Fitting a nanobody to a YdhG-like domain

How does a protein grip a surface where acidic side chains lie beside greasy ones? Carboxylates give up their water reluctantly unless offered polar partners, while valine, alanine and aromatic rings favor nonpolar company. That is the problem posed by a largely helical site on our target, a YdhG-like domain-containing protein from Bacilli.

Here is the target: MTKAITTVDQYIAAAPAERQATLKKVRQTIKAVLPEAVEKISYQMPTYHQGETIVHFACAKQHLGFYPTPSAITAFQEDLQPYKTSKGAVQFPFAQPIPYELIAVMTAWRLAEVKNKHA

And here is the starting nanobody: QVQLVESGGGLVQPGGSLRLSCAASGFSISSPSIRLLGWFRQAPGQGLEAVAAIYPNVGYIYYADSVKGRFTISRDNSKNTLYLQMNSLRAEDTAVYYCAAGRKYRLFRPDSIPYWGQGTLVTVSS

Modelled complex:
């Protein structure tokens, strides 16, 4: 049976060597915005939980998948126009610079949304 | 009509402090349409560097690694003014500092930012 990936360290280590630096920087970017979030693996993806799930990310073959929920995709529609999006996800191609600032801002937006929900 | 005016630059010795101000007129820095308030700098012969930014609608603050722990960005909405407190200044902080306001979350794409001040010179020298 395939070895289960249960930590984000393991997830990154199992990714292609050429993607690992990018995945570490995505992880670092999210953790800096969410210093109190629980980092875990959920749905086979790095996941950040604080009150509820804030964001996930995933390493696909040709892109970084970012999963900030449908509300964030809608709220950032103008800023996401260069990228492929679906209801709750956006694809950031590895062939282009990864927009770490946009990832950080969307993560912060999600945290603020969750906090207002529970205030 | 829209105007950003920086002040507070000058000559300071290494280890010193300066506080930059950026007074906005013709628009409100608290307007929902303003998604980015930031400070940039340009040293002689160098490109434009993002130094610090506030994303007002999400409460997120960005600092460049070179200034973390030394600089603090803030604002006062009642005075329509953005600030940069610069402590523990170093020679490499010598630059013209610009404030900017934008409608998009693209600090690292300054060509898309519509509102800029004219800049204030900070010189850190013995």
């Amino acid at each position: 049976m395939t070895k289960a990936i249960t930590t984000v360290d393991q997830y990154i280590a199992a990714a292609p060597a050429e993607r690992q630096a990018t995945l570490k920087k995505v992880r670092q970017t999210i953790k800096a915005v969410l210093p109190e979030a629980v980092e875990k693996i959920s749905y086979q993806m790095p996941t950040y939980h604080q009150g509820e799930t804030i964001v996930h990310f995933a390493c696909a073959k040709q892109h970084l998948g970012f999963y900030p929920t449908p509300s964030a995709i809608t709220a950032f529609q103008e800023d996401l126009q260069p990228y492929k999006t679906s209801k709750g996800a956006v694809q950031f191609p590895f062939a282009q610079p990864i927009p770490y600032e946009l990832i950080a801002v969307m993560t912060a937006w999600r945290l603020a949304e969750v906090k207002n929900k529970h205030a | 009509q829209v105007q950003l005016v920086e002040s507070g630059g000058g000559l300071v010795q290494p280890g010193g402090s300066l506080r930059l101000s950026c007074a906005a007129s013709g628009f409100s820095i608290s307007s929902p349409s303003i998604r980015l308030l930031g400070w940039f700098r340009q040293a002689p012969g160098q490109g434009l560097e993002a130094v610090a930014a506030i994303y007002p609608n999400v409460g997120y603050i960005y600092y460049a690694d070179s200034v973390k722990g030394r600089f603090t960005i803030s604002r006062d909405n009642s005075k329509n003014t953005l600030y940069l407190q610069m402590n523990s200044l170093r020679a490499e902080d010598t630059a013209v500092y610009y404030c900017a306001a934008g409608r998009k979350y693209r600090l690292f794409r300054p060509d898309s930012i519509p509102y800029w001040g004219q800049g204030t010179l900070v010189t850190v020298s013995s």

Every structure and binding effect we discuss is predicted, and none has been measured. Residues are numbered sequentially along each chain, without an antibody scheme. At the start, the binder's CDR2 loop lies against the target helix carrying E101, V105 and W109, while CDR3 reaches F76, D79, E101 and V105. Each step alters the best binder so far, the working design, and is compared with it.

We begin with Y to M at position 55, in CDR2, which seems to hurt predicted binding. The tyrosine hydrogen-bonds to target E101 and rests against V105. Methionine keeps the nonpolar contact but has no hydroxyl for the glutamate, a plausible reason for the loss.

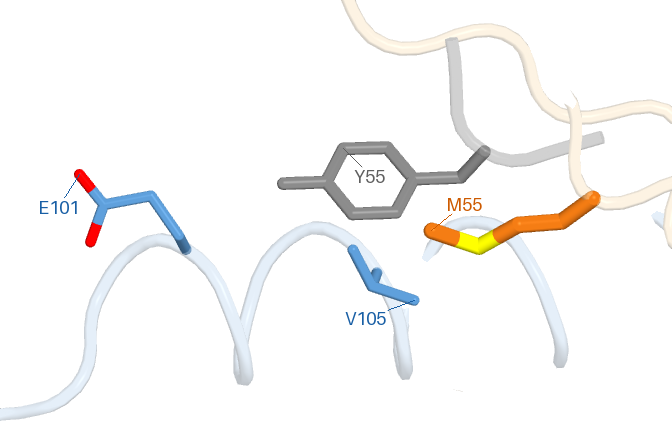
Y to M at position 55, with the old side chain gray, the new one orange, and target E101 and V105 blue. Throughout, dashed lines are the polar contacts of just the one model drawn; the text goes by what most predictions agree on, which may be fewer bonds.

Next comes Y to R at position 55. Taken on its own, it appears to disfavor predicted binding strongly. Arginine might seem a natural partner for target E101, yet no reliable pose emerges. Perhaps charge cannot replace a ring lying against V105.

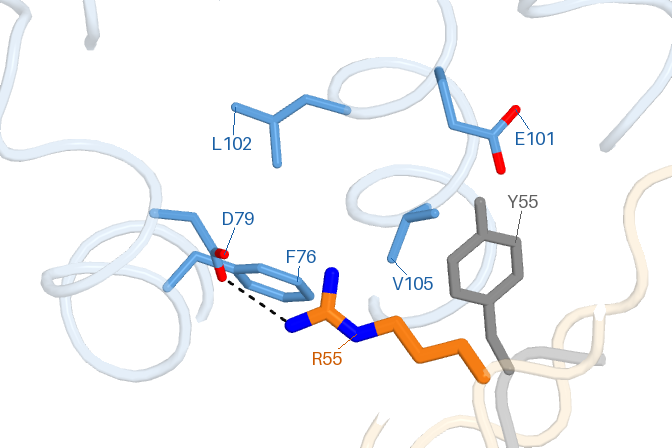
Y to R at position 55, with target F76, D79, E101, L102 and V105.

Y to N at position 55 is expected to weaken the complex greatly. Again the binder cannot be placed with confidence. Together, these swaps suggest that the position benefits from tyrosine's combination of reach, flat surface and polar tip.

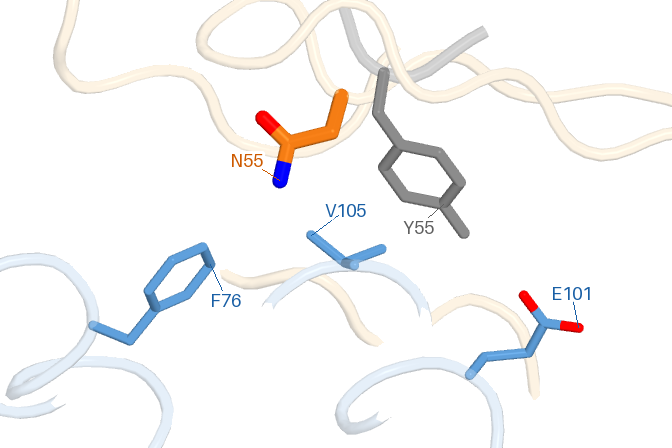
Y to N at position 55, with target F76, E101 and V105.

Now we pair R to Y at position 35, in CDR1, with Y to E at position 60, in CDR2. This seems to hurt predicted binding badly. Beforehand, binder R35 only grazes target D79, while Y60 covers target V33, A104, V105 and A108; afterward, there is no trustworthy pose. A carboxylate on that nonpolar patch is a likely culprit, but we cannot separate the swaps.

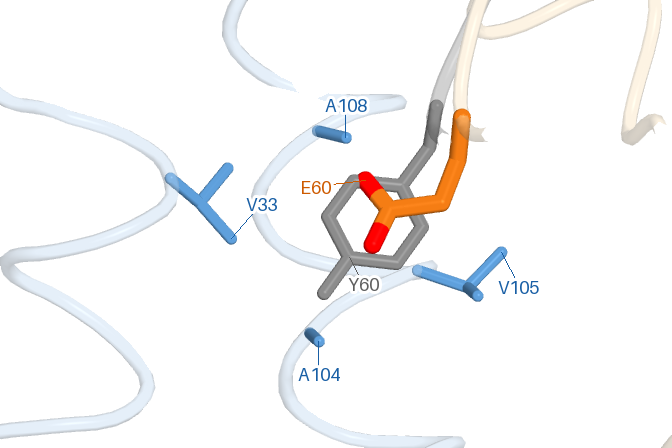
Y to E at position 60, with target V33, A104, V105 and A108.

By itself, R to Q at position 106, in CDR3, appears to favor binding in the model. Arginine hardly reaches target E101, whereas glutamine settles against E78. Binder Y105 also gains contact with target A75, and binder F108 meets target D79 with packing and a backbone hydrogen bond. The loop may simply seat better without the arginine. We carry this swap forward.

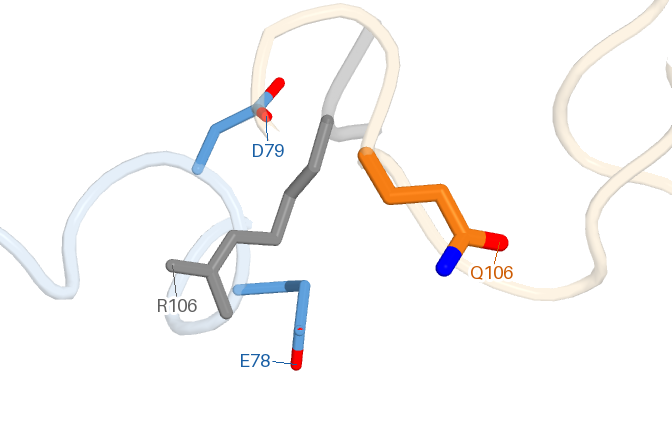
R to Q at position 106, with target E78 and D79 and the old binder laid onto the new pose.

R to K at position 35 is expected to strengthen the complex. Neither side chain keeps a steady hold on the target, so the contacts do not explain the gain. K35 joins Q106 in the working design.

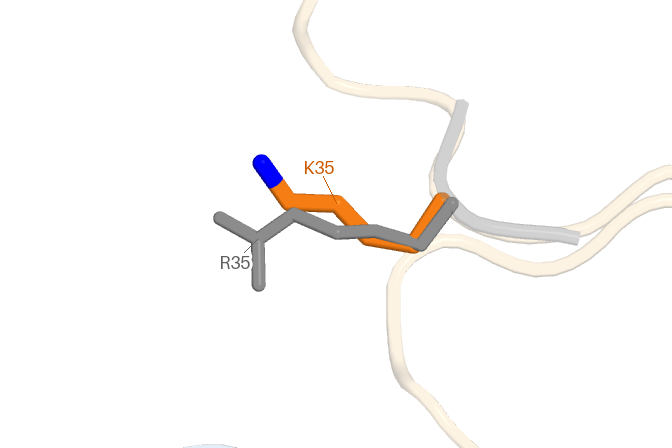
R to K at position 35, with no target residue near enough to draw.

Y to V at position 60, together with Y to F at position 105, seems to hurt predicted binding. The binder adopts a different pose. Valine loses Y60's hydrogen bond to target E101 and lies against V105, A108 and W109. Phenylalanine loses Y105's hydrogen bond to target W109, staying on F76 but moving toward D79, E101, L102 and V105. Either missing hydroxyl could matter, and both tyrosines stay.

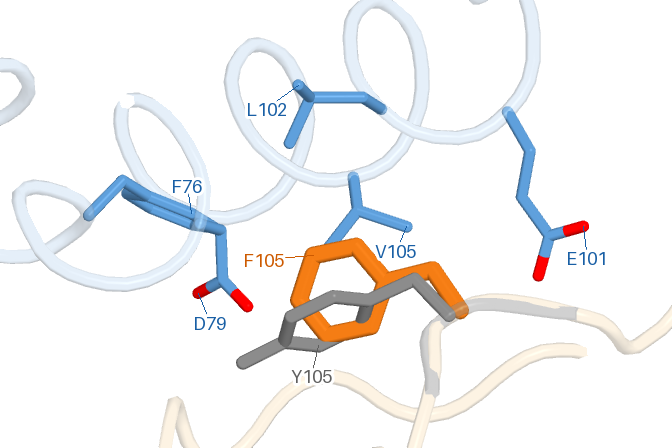
Y to F at position 105, with target F76, D79, E101, L102 and V105 and the old binder laid onto the new pose.

Taken alone, Q to H at position 106 appears neutral for predicted binding. Histidine trades packing against target E78 for glancing contact with D79, Y83 and P99. Elsewhere, binder Y55 regains its hydrogen bond to target E101, while binder Y105 exchanges its bond to target W109 for a backbone bond to D79. These changes may cancel, and we keep glutamine.

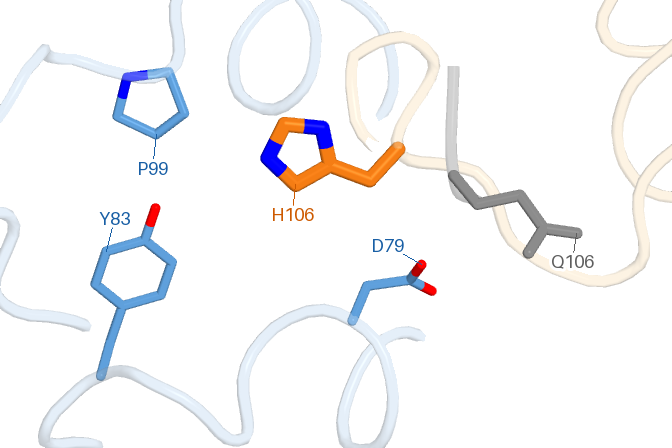
Q to H at position 106, with target D79, Y83 and P99 and the old binder laid onto the new pose.

L to H at position 107 is expected to weaken the complex severely. Both residues hydrogen-bond to target D79 through the backbone. Binder Y105 loses its contact with target A75 and its bond to W109, but that also happens in the previous, neutral step. The contacts leave the size of this penalty unexplained.

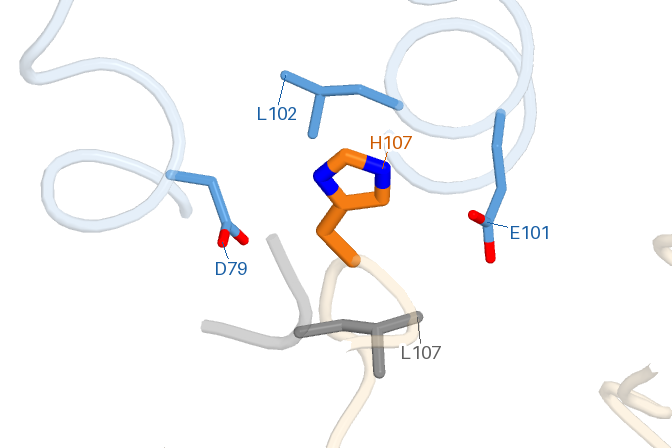
L to H at position 107, with target D79, E101 and L102.

Back in CDR2, Y to N at position 62 seems to hurt predicted binding a great deal. Tyrosine leans against target E101; asparagine keeps that contact and even adds a hydrogen bond. Perhaps the broad ring supports the interface in a way a small amide cannot. An added hydrogen bond does not guarantee a better design.

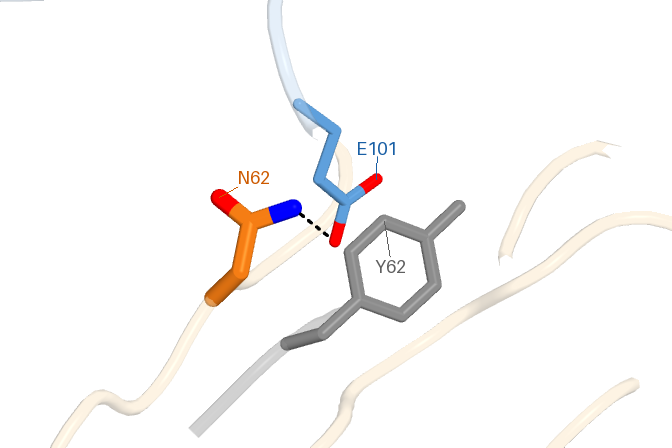
Y to N at position 62, with target E101.

Taken as a pair, Y to L at position 60 and R to K at position 109 appear neutral for modelled binding. The pose shifts. Leucine covers target V33, A104, V105 and A108, without the bond to E101. Lysine gives up arginine's hold on target E78, D79, Q81 and P82, while binder K35 gains a salt bridge to target D79, possibly compensating. Neither swap is kept.

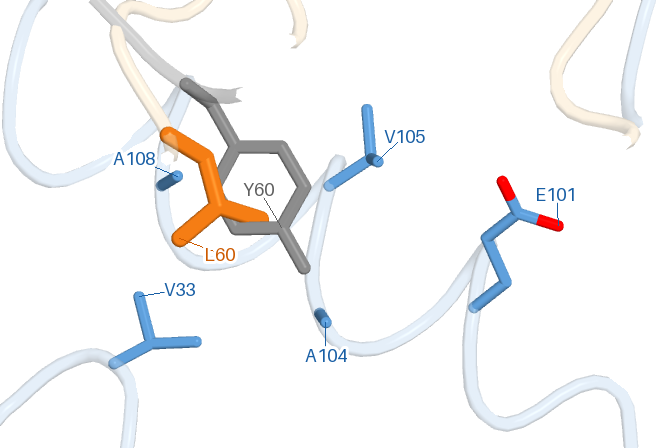
Y to L at position 60, with target V33, E101, A104, V105 and A108.

R to G at position 109 is expected to weaken the complex sharply. Arginine's packing, its hydrogen bond to target Q81 and its backbone bond to D79 all vanish, and neighboring binder F108 lets go of D79 too. Since lysine also loses direct contact in the neutral pair, the cost here may come from glycine's flexibility or the missing positive charge.

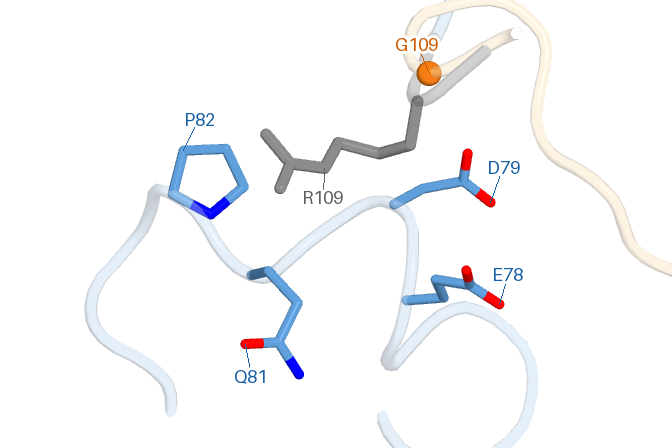
R to G at position 109, with target E78, D79, Q81 and P82.

Y to H at position 60 seems not to matter for predicted binding. Histidine preserves the hydrogen bond to target E101 and the contact with A108, but leaves A104 and V105. Binder Y55 bonds to target E101 again, which may offset the smaller ring. The working design keeps tyrosine.

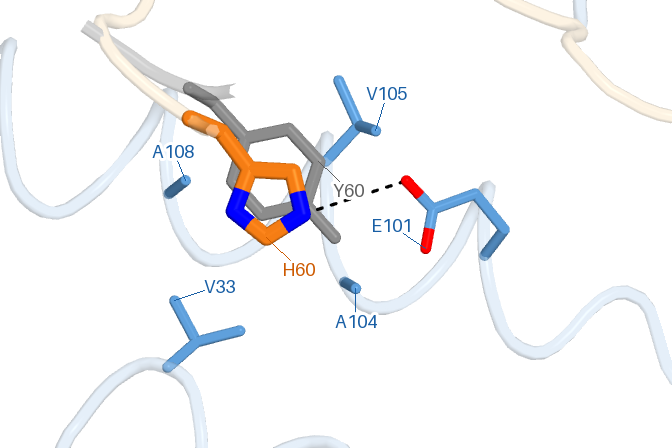
Y to H at position 60, with target V33, E101, A104, V105 and A108.

Taken together, V to W at position 58 and Q to A at position 106 appear to favor predicted binding. Valine touches target A108 and W109; tryptophan extends that coverage to V105 and A112. Alanine still rests against target E78, and binder F108 gains target V105, though binder Y60 leaves A104. Burying more nonpolar helix is an attractive explanation, but neither swap is tested alone. Both enter the working design.

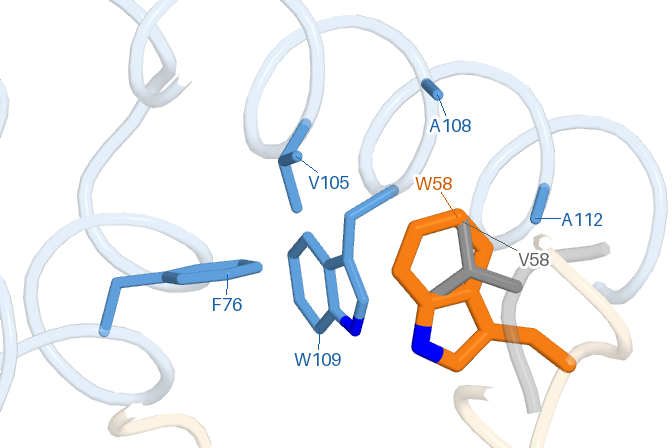
V to W at position 58, with target F76, V105, A108, W109 and A112.

L to H at position 107, combined with R to K at position 109, is expected to weaken the complex greatly. Both original residues make backbone hydrogen bonds to target D79, and the variant has no dependable pose. Histidine's earlier showing alone makes it the likelier cause, although lysine may contribute.

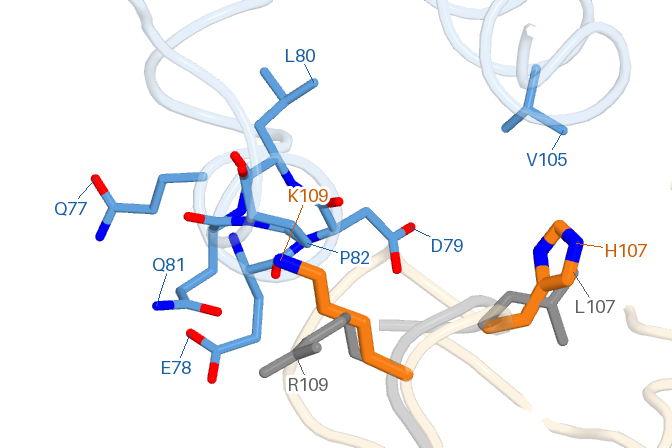
L to H at position 107 and R to K at position 109, laid onto the earlier pose, with target Q77, E78, D79, L80, Q81, P82 and V105.

Y to R at position 60, with S to G at position 112, seems to hurt predicted binding markedly. Arginine keeps tyrosine's contact with target A108. Glycine, however, loses serine's hydrogen bond to target E78, and binder K104 loses its salt bridge to that same glutamate. A looser hold on E78, a charge beside the nonpolar patch, or both could be responsible. We keep neither swap.

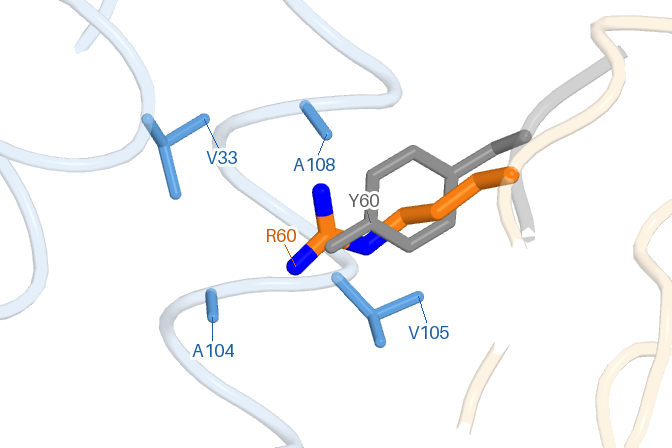
Y to R at position 60, with target V33, A104, V105 and A108.

The best design overall therefore carries K35, W58 and A106. It is predicted to bind far better than the start, with a confidently modelled interface.

Here is its sequence: QVQLVESGGGLVQPGGSLRLSCAASGFSISSPSIKLLGWFRQAPGQGLEAVAAIYPNWGYIYYADSVKGRFTISRDNSKNTLYLQMNSLRAEDTAVYYCAAGRKYALFRPDSIPYWGQGTLVTVSS

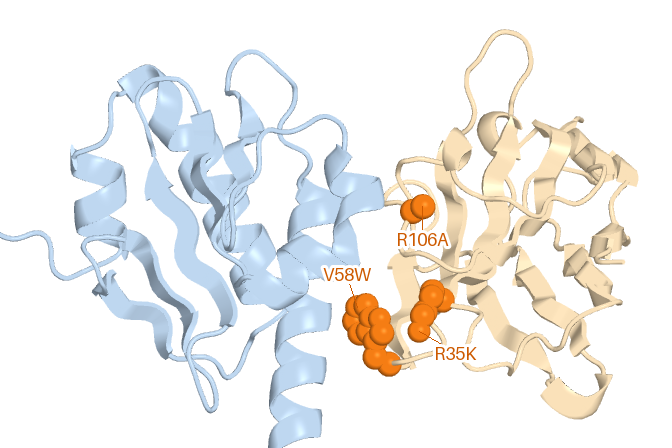
The whole final complex, with the target pale blue, the binder pale orange, and side chains that differ from the start as orange spheres.

So what does this target want? On its nonpolar helix face, from V105 to A112, the predictions favor broad aromatic side chains from CDR2: tyrosine at binder position 55 and, in the best design, tryptophan at 58. They also favor tyrosine at 62, against target E101. Position 60 is more forgiving, accepting histidine or, in a paired swap, leucine.

Around target E78 and D79, the predictions favor polar partners from CDR3. Binder K104 and S112 hold E78, the backbone of positions 107 to 109 holds D79, and R109 also reaches target Q81. Binder Y105 and F108 supply aromatic packing, and position 106 does better with glutamine, histidine or, alongside W58, alanine than with arginine.

The predictions argue against methionine, arginine or asparagine at 55, asparagine at 62, histidine at 107 and glycine at 109. Charge at 60, phenylalanine at 105 and glycine at 112 are suspect too, though only from paired swaps. Even on this acidic site, well-placed rings and backbone appear to count for more than simply adding positive charge.